# A helical minibinder against naphthalene 1,2-dioxygenase

The binder covers a patch of strands, loops and a short helical segment on naphthalene 1,2-dioxygenase from Betaproteobacteria. Phenylalanine rings lie among acidic side chains here, offering both nonpolar packing and charge pairing.

Target sequence: MSNWIDVAAEADLFEGAGIAVAPEGQDIAVFKLEDGVYAINNLCSHGNAKLCDGFVEGHNVECPFHQAMFDVRDGSVSCGPATEPAKSWPVKIEDGRVYLDLAV

Starting binder, 86 residues: RSVVEQLAAARTDEGRRRIVTEWALANGASRRNARDVGEAVALFHNGRATIRELPVAFQRVGAAVKSPRGREQLRQIWRQVFINAQ

Binder helix 4 meets the target loop containing F14, E15 and G16. Helix 5 crosses the target's strand residues F55, E57 and E62 and reaches its loop at P64 and F65.

All structures here are computer models, and every effect on binding is predicted from them rather than measured. Each step mutates the running best, which is replaced only when a variant ranks above it. Residues belong to the binder unless identified as the target's.

## The acidic side chains and central strands

In step 1, the predicted effect of I51R on binding is neutral. On helix 4, I51 only grazes target D53, whereas arginine forms a salt bridge with it. The cost of desolvating and ordering a flexible side chain may cancel the attraction. Isoleucine stays.

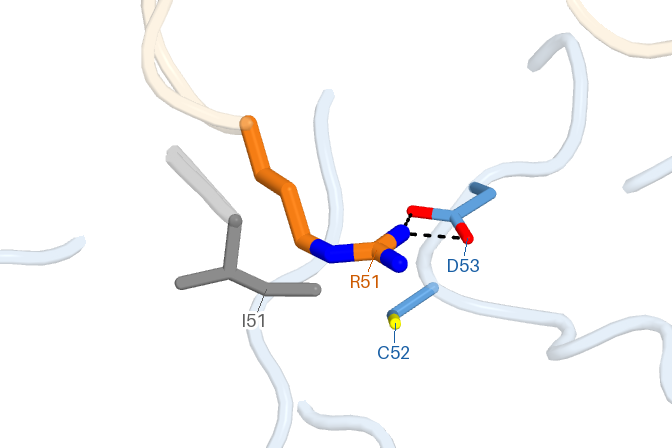
I51R beside target C52 and D53, with the old side chain gray, the new one orange and target residues blue. In every panel, a dashed line is a polar contact in that particular model; the text counts only contacts that most of the models share.

Against the running best, R71Y in step 2 is predicted to make a poorer binder. R71, on helix 5, forms a salt bridge with target E57, which uncharged tyrosine cannot preserve. That loss is a plausible cause, although the variant cannot be placed reliably on the target. Arginine is retained.

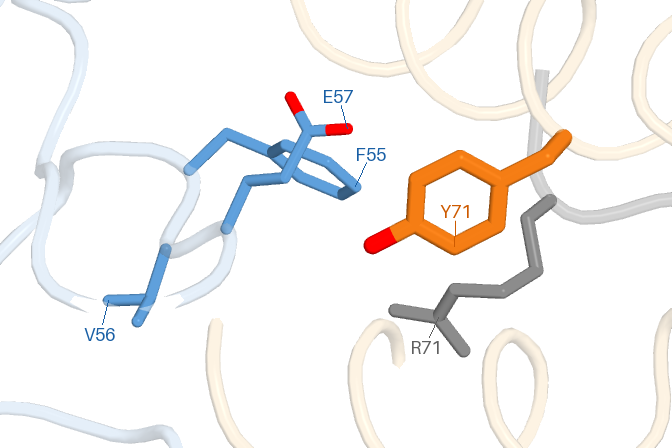
R71Y with target F55, V56 and E57.

Following W78R in step 3, the modelled complex shows impaired binding. W78, on helix 5, hydrogen-bonds to the backbone of target D53 and lies against target G54, F55, E62 and P64. The arginine variant has no dependable docking arrangement, perhaps because a flexible, charged chain substitutes poorly for a ring here. It is set aside.

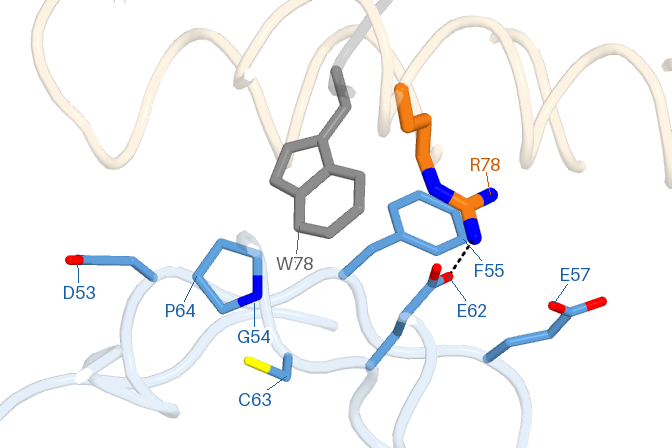
W78R among target D53, G54, F55, E62 and P64.

With W78H in place in step 4, the binder is predicted to outbind the running best. Histidine keeps the backbone hydrogen bond to target D53 and the packing against target G54 and F55, but gives up target E62 and P64. A compact ring that can still donate a hydrogen bond may fit more easily than tryptophan. W78H is carried forward.

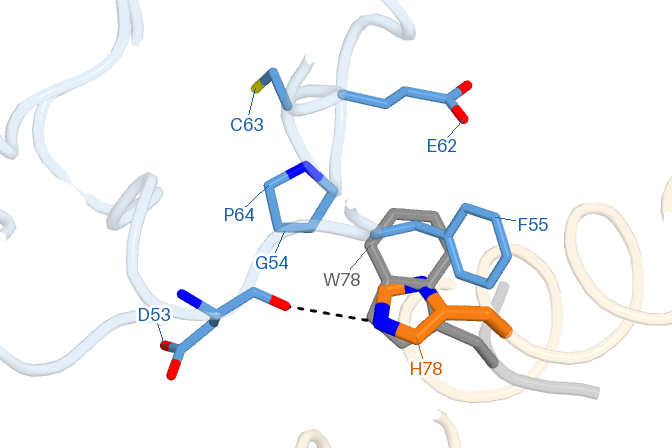
W78H among target D53, G54, F55, E62 and P64.

In step 5, P55N probably impairs binding, according to the models. P55, on helix 4, brushes target A17, C52 and D53, and asparagine keeps only the light contacts with the latter two. Meanwhile H78 loses its hydrogen bond to target D53, a loss that nothing in this variant appears to offset. Proline stays.

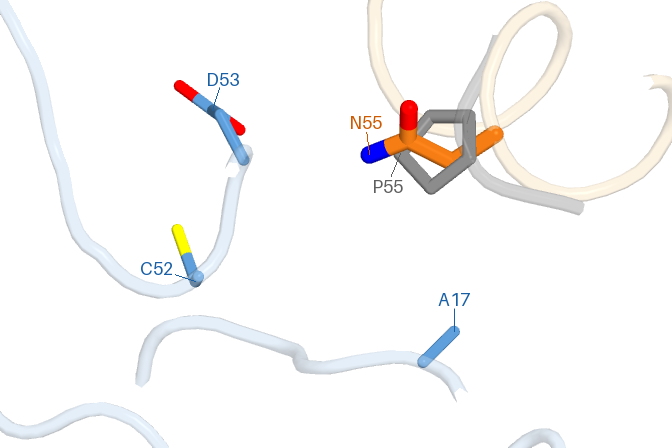
P55N near target A17, C52 and D53.

In step 6, the computed effect of G62L on binding is neutral. Glycine at this helix 4 position has no lasting target contact, while leucine reaches target F55. Q59 gains a hydrogen bond to the backbone of target V56 but stops packing against target E15. The gains and loss may balance, and the mutation is not adopted.

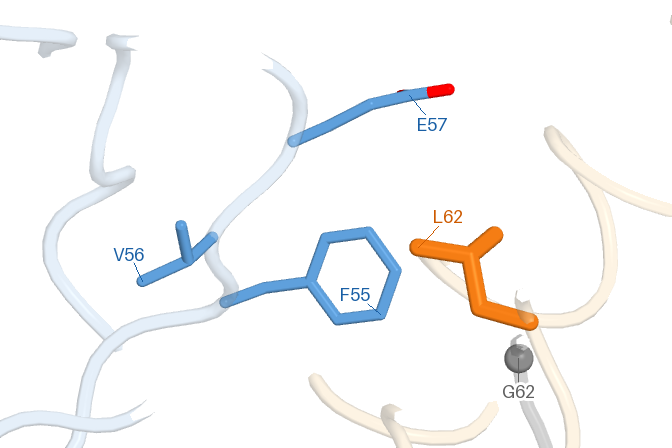
G62L with target F55, V56 and E57.

Against the running best, R75S in step 7 is predicted to make a far poorer binder. R75, on helix 5, rests against target F55 and E62 and forms a salt bridge with the latter. Serine has neither the length nor the charge for these roles, which may explain why the variant's placement is uncertain. Arginine is kept.

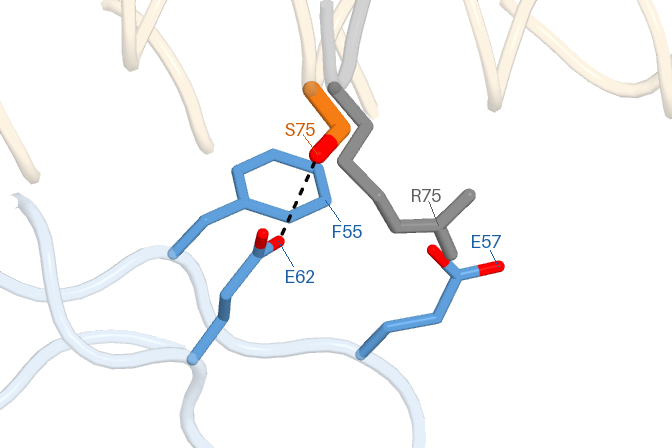
R75S with target F55, E57 and E62.

## The target's F14 loop and the surface around its D53

Following R52F and P55N together in step 8, the modelled complex shows improved binding. On helix 4, R52 hydrogen-bonds to the backbone of target D12, whereas F52 settles against the nonpolar target residues F14, A17 and I19. N55 replaces proline's glancing contacts with a hydrogen bond to the backbone of target D53. H78 loses its own bond to that backbone and its packing against target G54, and F82 loses contact with target D53.

Since P55N alone ranks worse on the same background, R52F evidently makes the difference, plausibly by burying hydrophobic surface. Whether asparagine helps alongside it is unresolved, because R52F is not tested alone. Both mutations are carried forward.

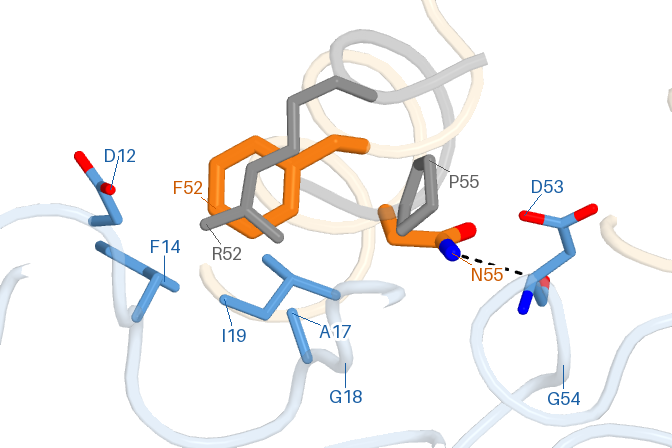
R52F and P55N with target D12, F14, A17, I19 and D53.

With F52V and H78R in place in step 9, the binder is predicted to fall far short of the running best. Beforehand, F52 covers target F14, A17 and I19, and H78 touches target F55; afterward, no trustworthy arrangement emerges. Valine offers less nonpolar surface, and arginine at 78 also fares poorly in step 3, but their shares of the loss cannot be separated. Neither is kept.

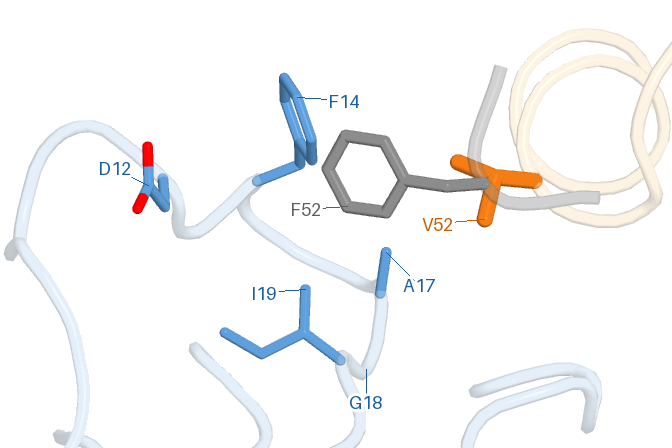
F52V beside target F14, A17 and I19.

In step 10, the models indicate that I51Y with R75P probably impairs binding severely. In the running best, I51 touches target D53, while R75 packs against target F55 and pairs with target E62. The variant's contacts cannot be assigned with confidence. Proline removes a charge and may distort helix 5, and tyrosine adds bulk, so either or both could be responsible. The pair is dropped.

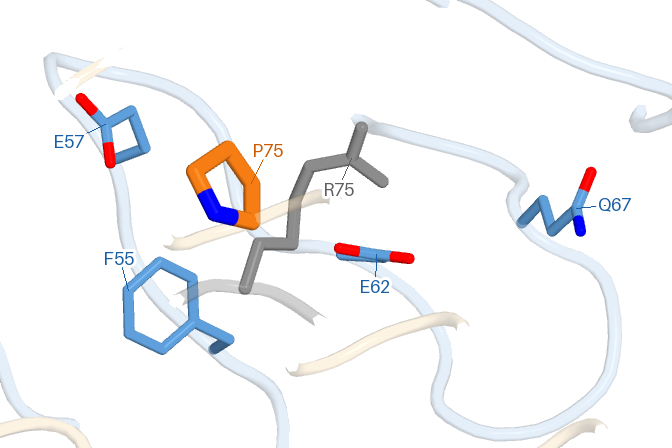
R75P with target F55, E57, E62 and Q67.

In step 11, the predicted effect of I51A on binding is strongly positive. Alanine touches target D53 as isoleucine does, while H78 regains its packing against target G54 and F82 returns to target D53. A smaller side chain on helix 4 may let helix 5 sit closer, so the benefit of trimming a residue can lie elsewhere in the interface. I51A joins the running best.

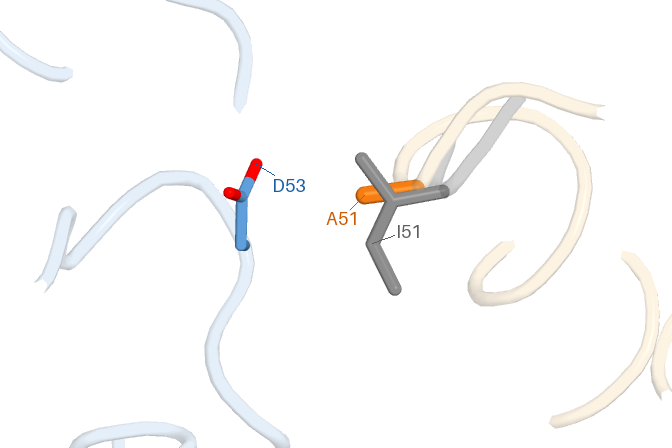
I51A beside target D53.

Against the running best, A51D in step 12 is predicted to make a much poorer binder. Aspartate retains alanine's contact with target D53 but brings two negative charges close together. Repulsion is the likely explanation, and alanine stays.

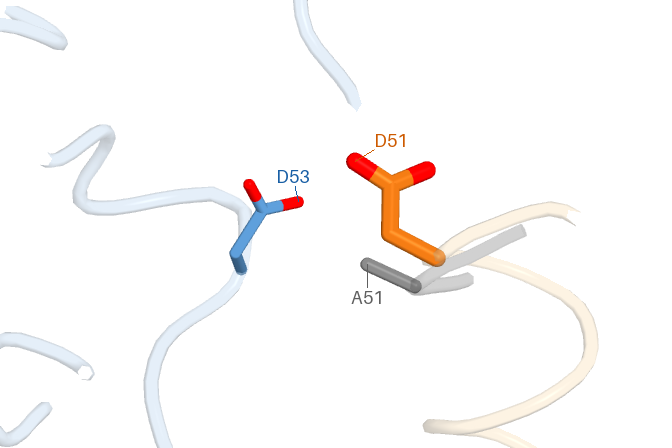
A51D beside target D53.

Following V56W in step 13, the modelled complex shows greatly impaired binding. Both side chains at this helix 4 position lie against target F14. With tryptophan, however, F52 loses target A17, and Q59 loses both its packing and its backbone hydrogen bond with target G16. The large ring may wedge the helix away from the loop. Valine is retained.

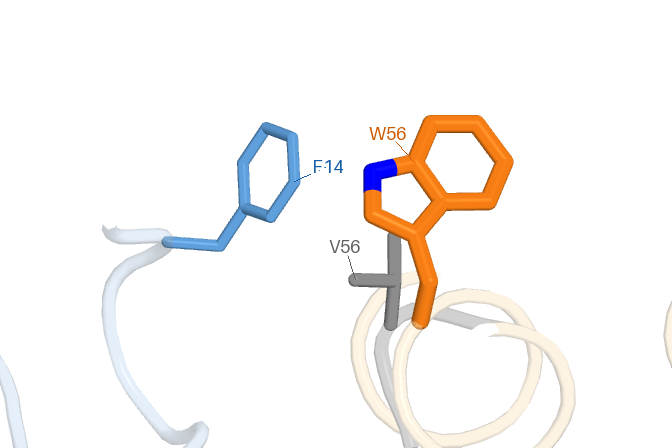
V56W beside target F14.

## The strand edge and the periphery

With G62L in place in step 14, the binder is expected to outbind the running best. Where glycine makes no stable contact, leucine packs against target F55 and E57. Further packing appears between N55 and target A17, F58 and target F55, and R71 and target E57, although Q59 loses its hydrogen bond to target G16.

This mutation is neutral in step 6, so the intervening changes at 51, 52 and 55 may position the helix to make better use of leucine. G62L is carried forward.

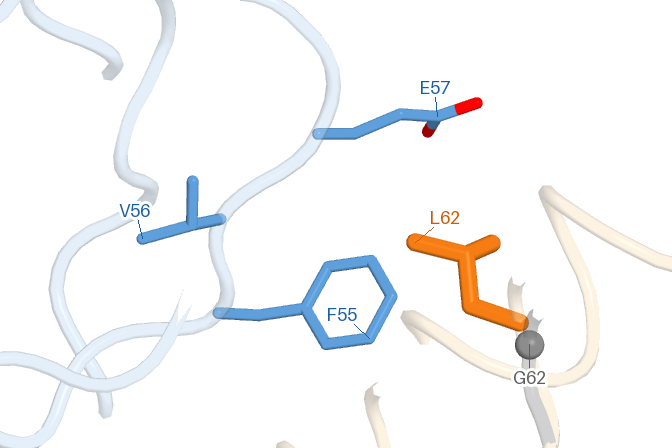
G62L beside target F55, V56 and E57.

In step 15, A42V probably makes no difference to binding, as modelled. The position lies on helix 3, and neither alanine nor valine makes sustained contact with the target, consistent with the unchanged ranking. Alanine stays.

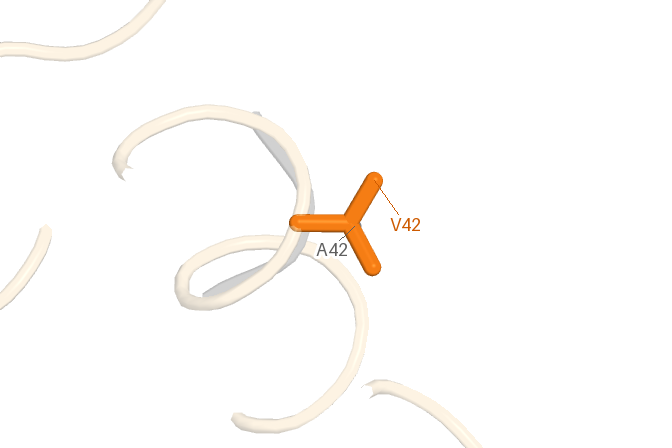
A42V, with no target residue close enough to be drawn.

In step 16, the predicted effect of R79Y on binding is neutral. R79, on helix 5, only skims target P64 and Q67, whereas tyrosine packs against both and against target F65. The contacts do not explain why this added packing brings no gain. Arginine is retained.

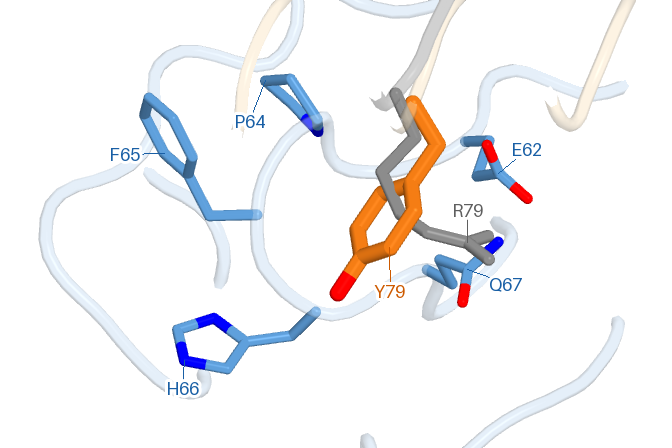
R79Y with target P64, F65 and Q67.

Against the running best, R31P in step 17 is predicted to leave binding unchanged. Neither residue at this helix 3 position engages the target consistently. Proline seems tolerated here despite its backbone constraints, but it is not adopted.

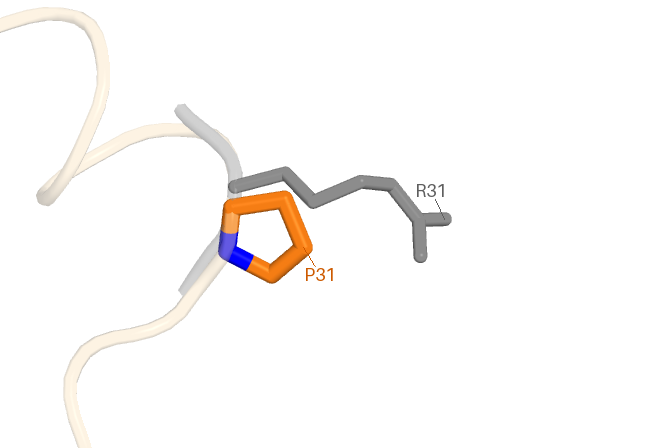
R31P, with no target residue near enough to be shown.

## Between the target's A17 and D53

With N55F in place in step 18, the binder is predicted to underperform the running best by a wide margin. N55 rests against target A17 and hydrogen-bonds to the backbone of target D53. A phenyl ring cannot make that bond and may be too large for the space, although the variant's placement is too uncertain to confirm this. Asparagine stays.

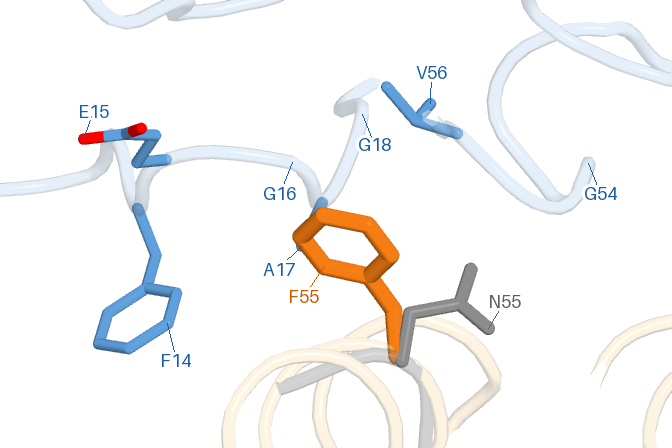
N55F laid onto the earlier design's pose, with target F14, G16, A17, G54 and V56.

## The whole interface

The best design overall comes from step 14 and carries I51A, R52F, P55N, G62L and W78H. Its predicted binding is far better than that of the starting design, and its interface is modelled with confidence.

Final binder: RSVVEQLAAARTDEGRRRIVTEWALANGASRRNARDVGEAVALFHNGRATAFELNVAFQRVLAAVKSPRGREQLRQIHRQVFINAQ

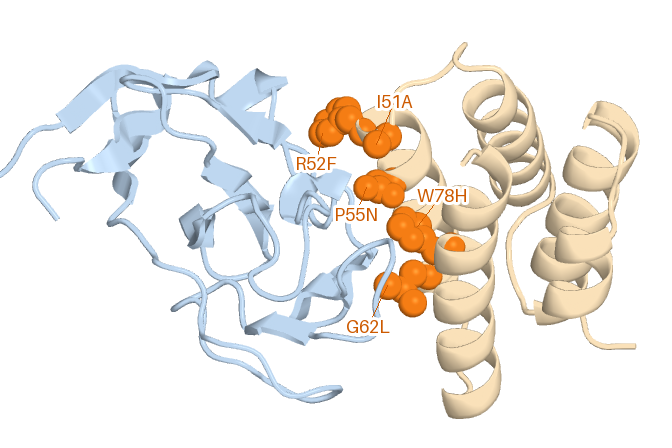
The final complex, with the target pale blue, the binder pale orange and side chains that differ from the start as orange spheres.

On helix 4, the predictions favor side chains closely matched in size to the surface: a small, uncharged alanine at 51 beside target D53, phenylalanine at 52 over target F14, A17 and I19, and a compact valine at 56 against target F14. In this setting, asparagine at 55 supplies a hydrogen bond to the target backbone, and leucine at 62 extends the packing to target F55 and E57.

On helix 5, they favor arginines at 71 and 75 to pair with target E57 and E62, and a small aromatic ring, histidine, at 78 over target G54 and F55. F58, Q59, R60, L74 and F82 complete the modelled interface, though no alternatives are tested there.

The predictions disfavor negative charge at 51, bulky rings at 55 or 56, arginine at 78, and removal of either salt bridge on helix 5. The mutations tried at 31, 42 and 79 offer no advantage. Overall, the favored binder covers the target's phenylalanines and pairs with its strand glutamates while leaving room for both helices to lie against the surface.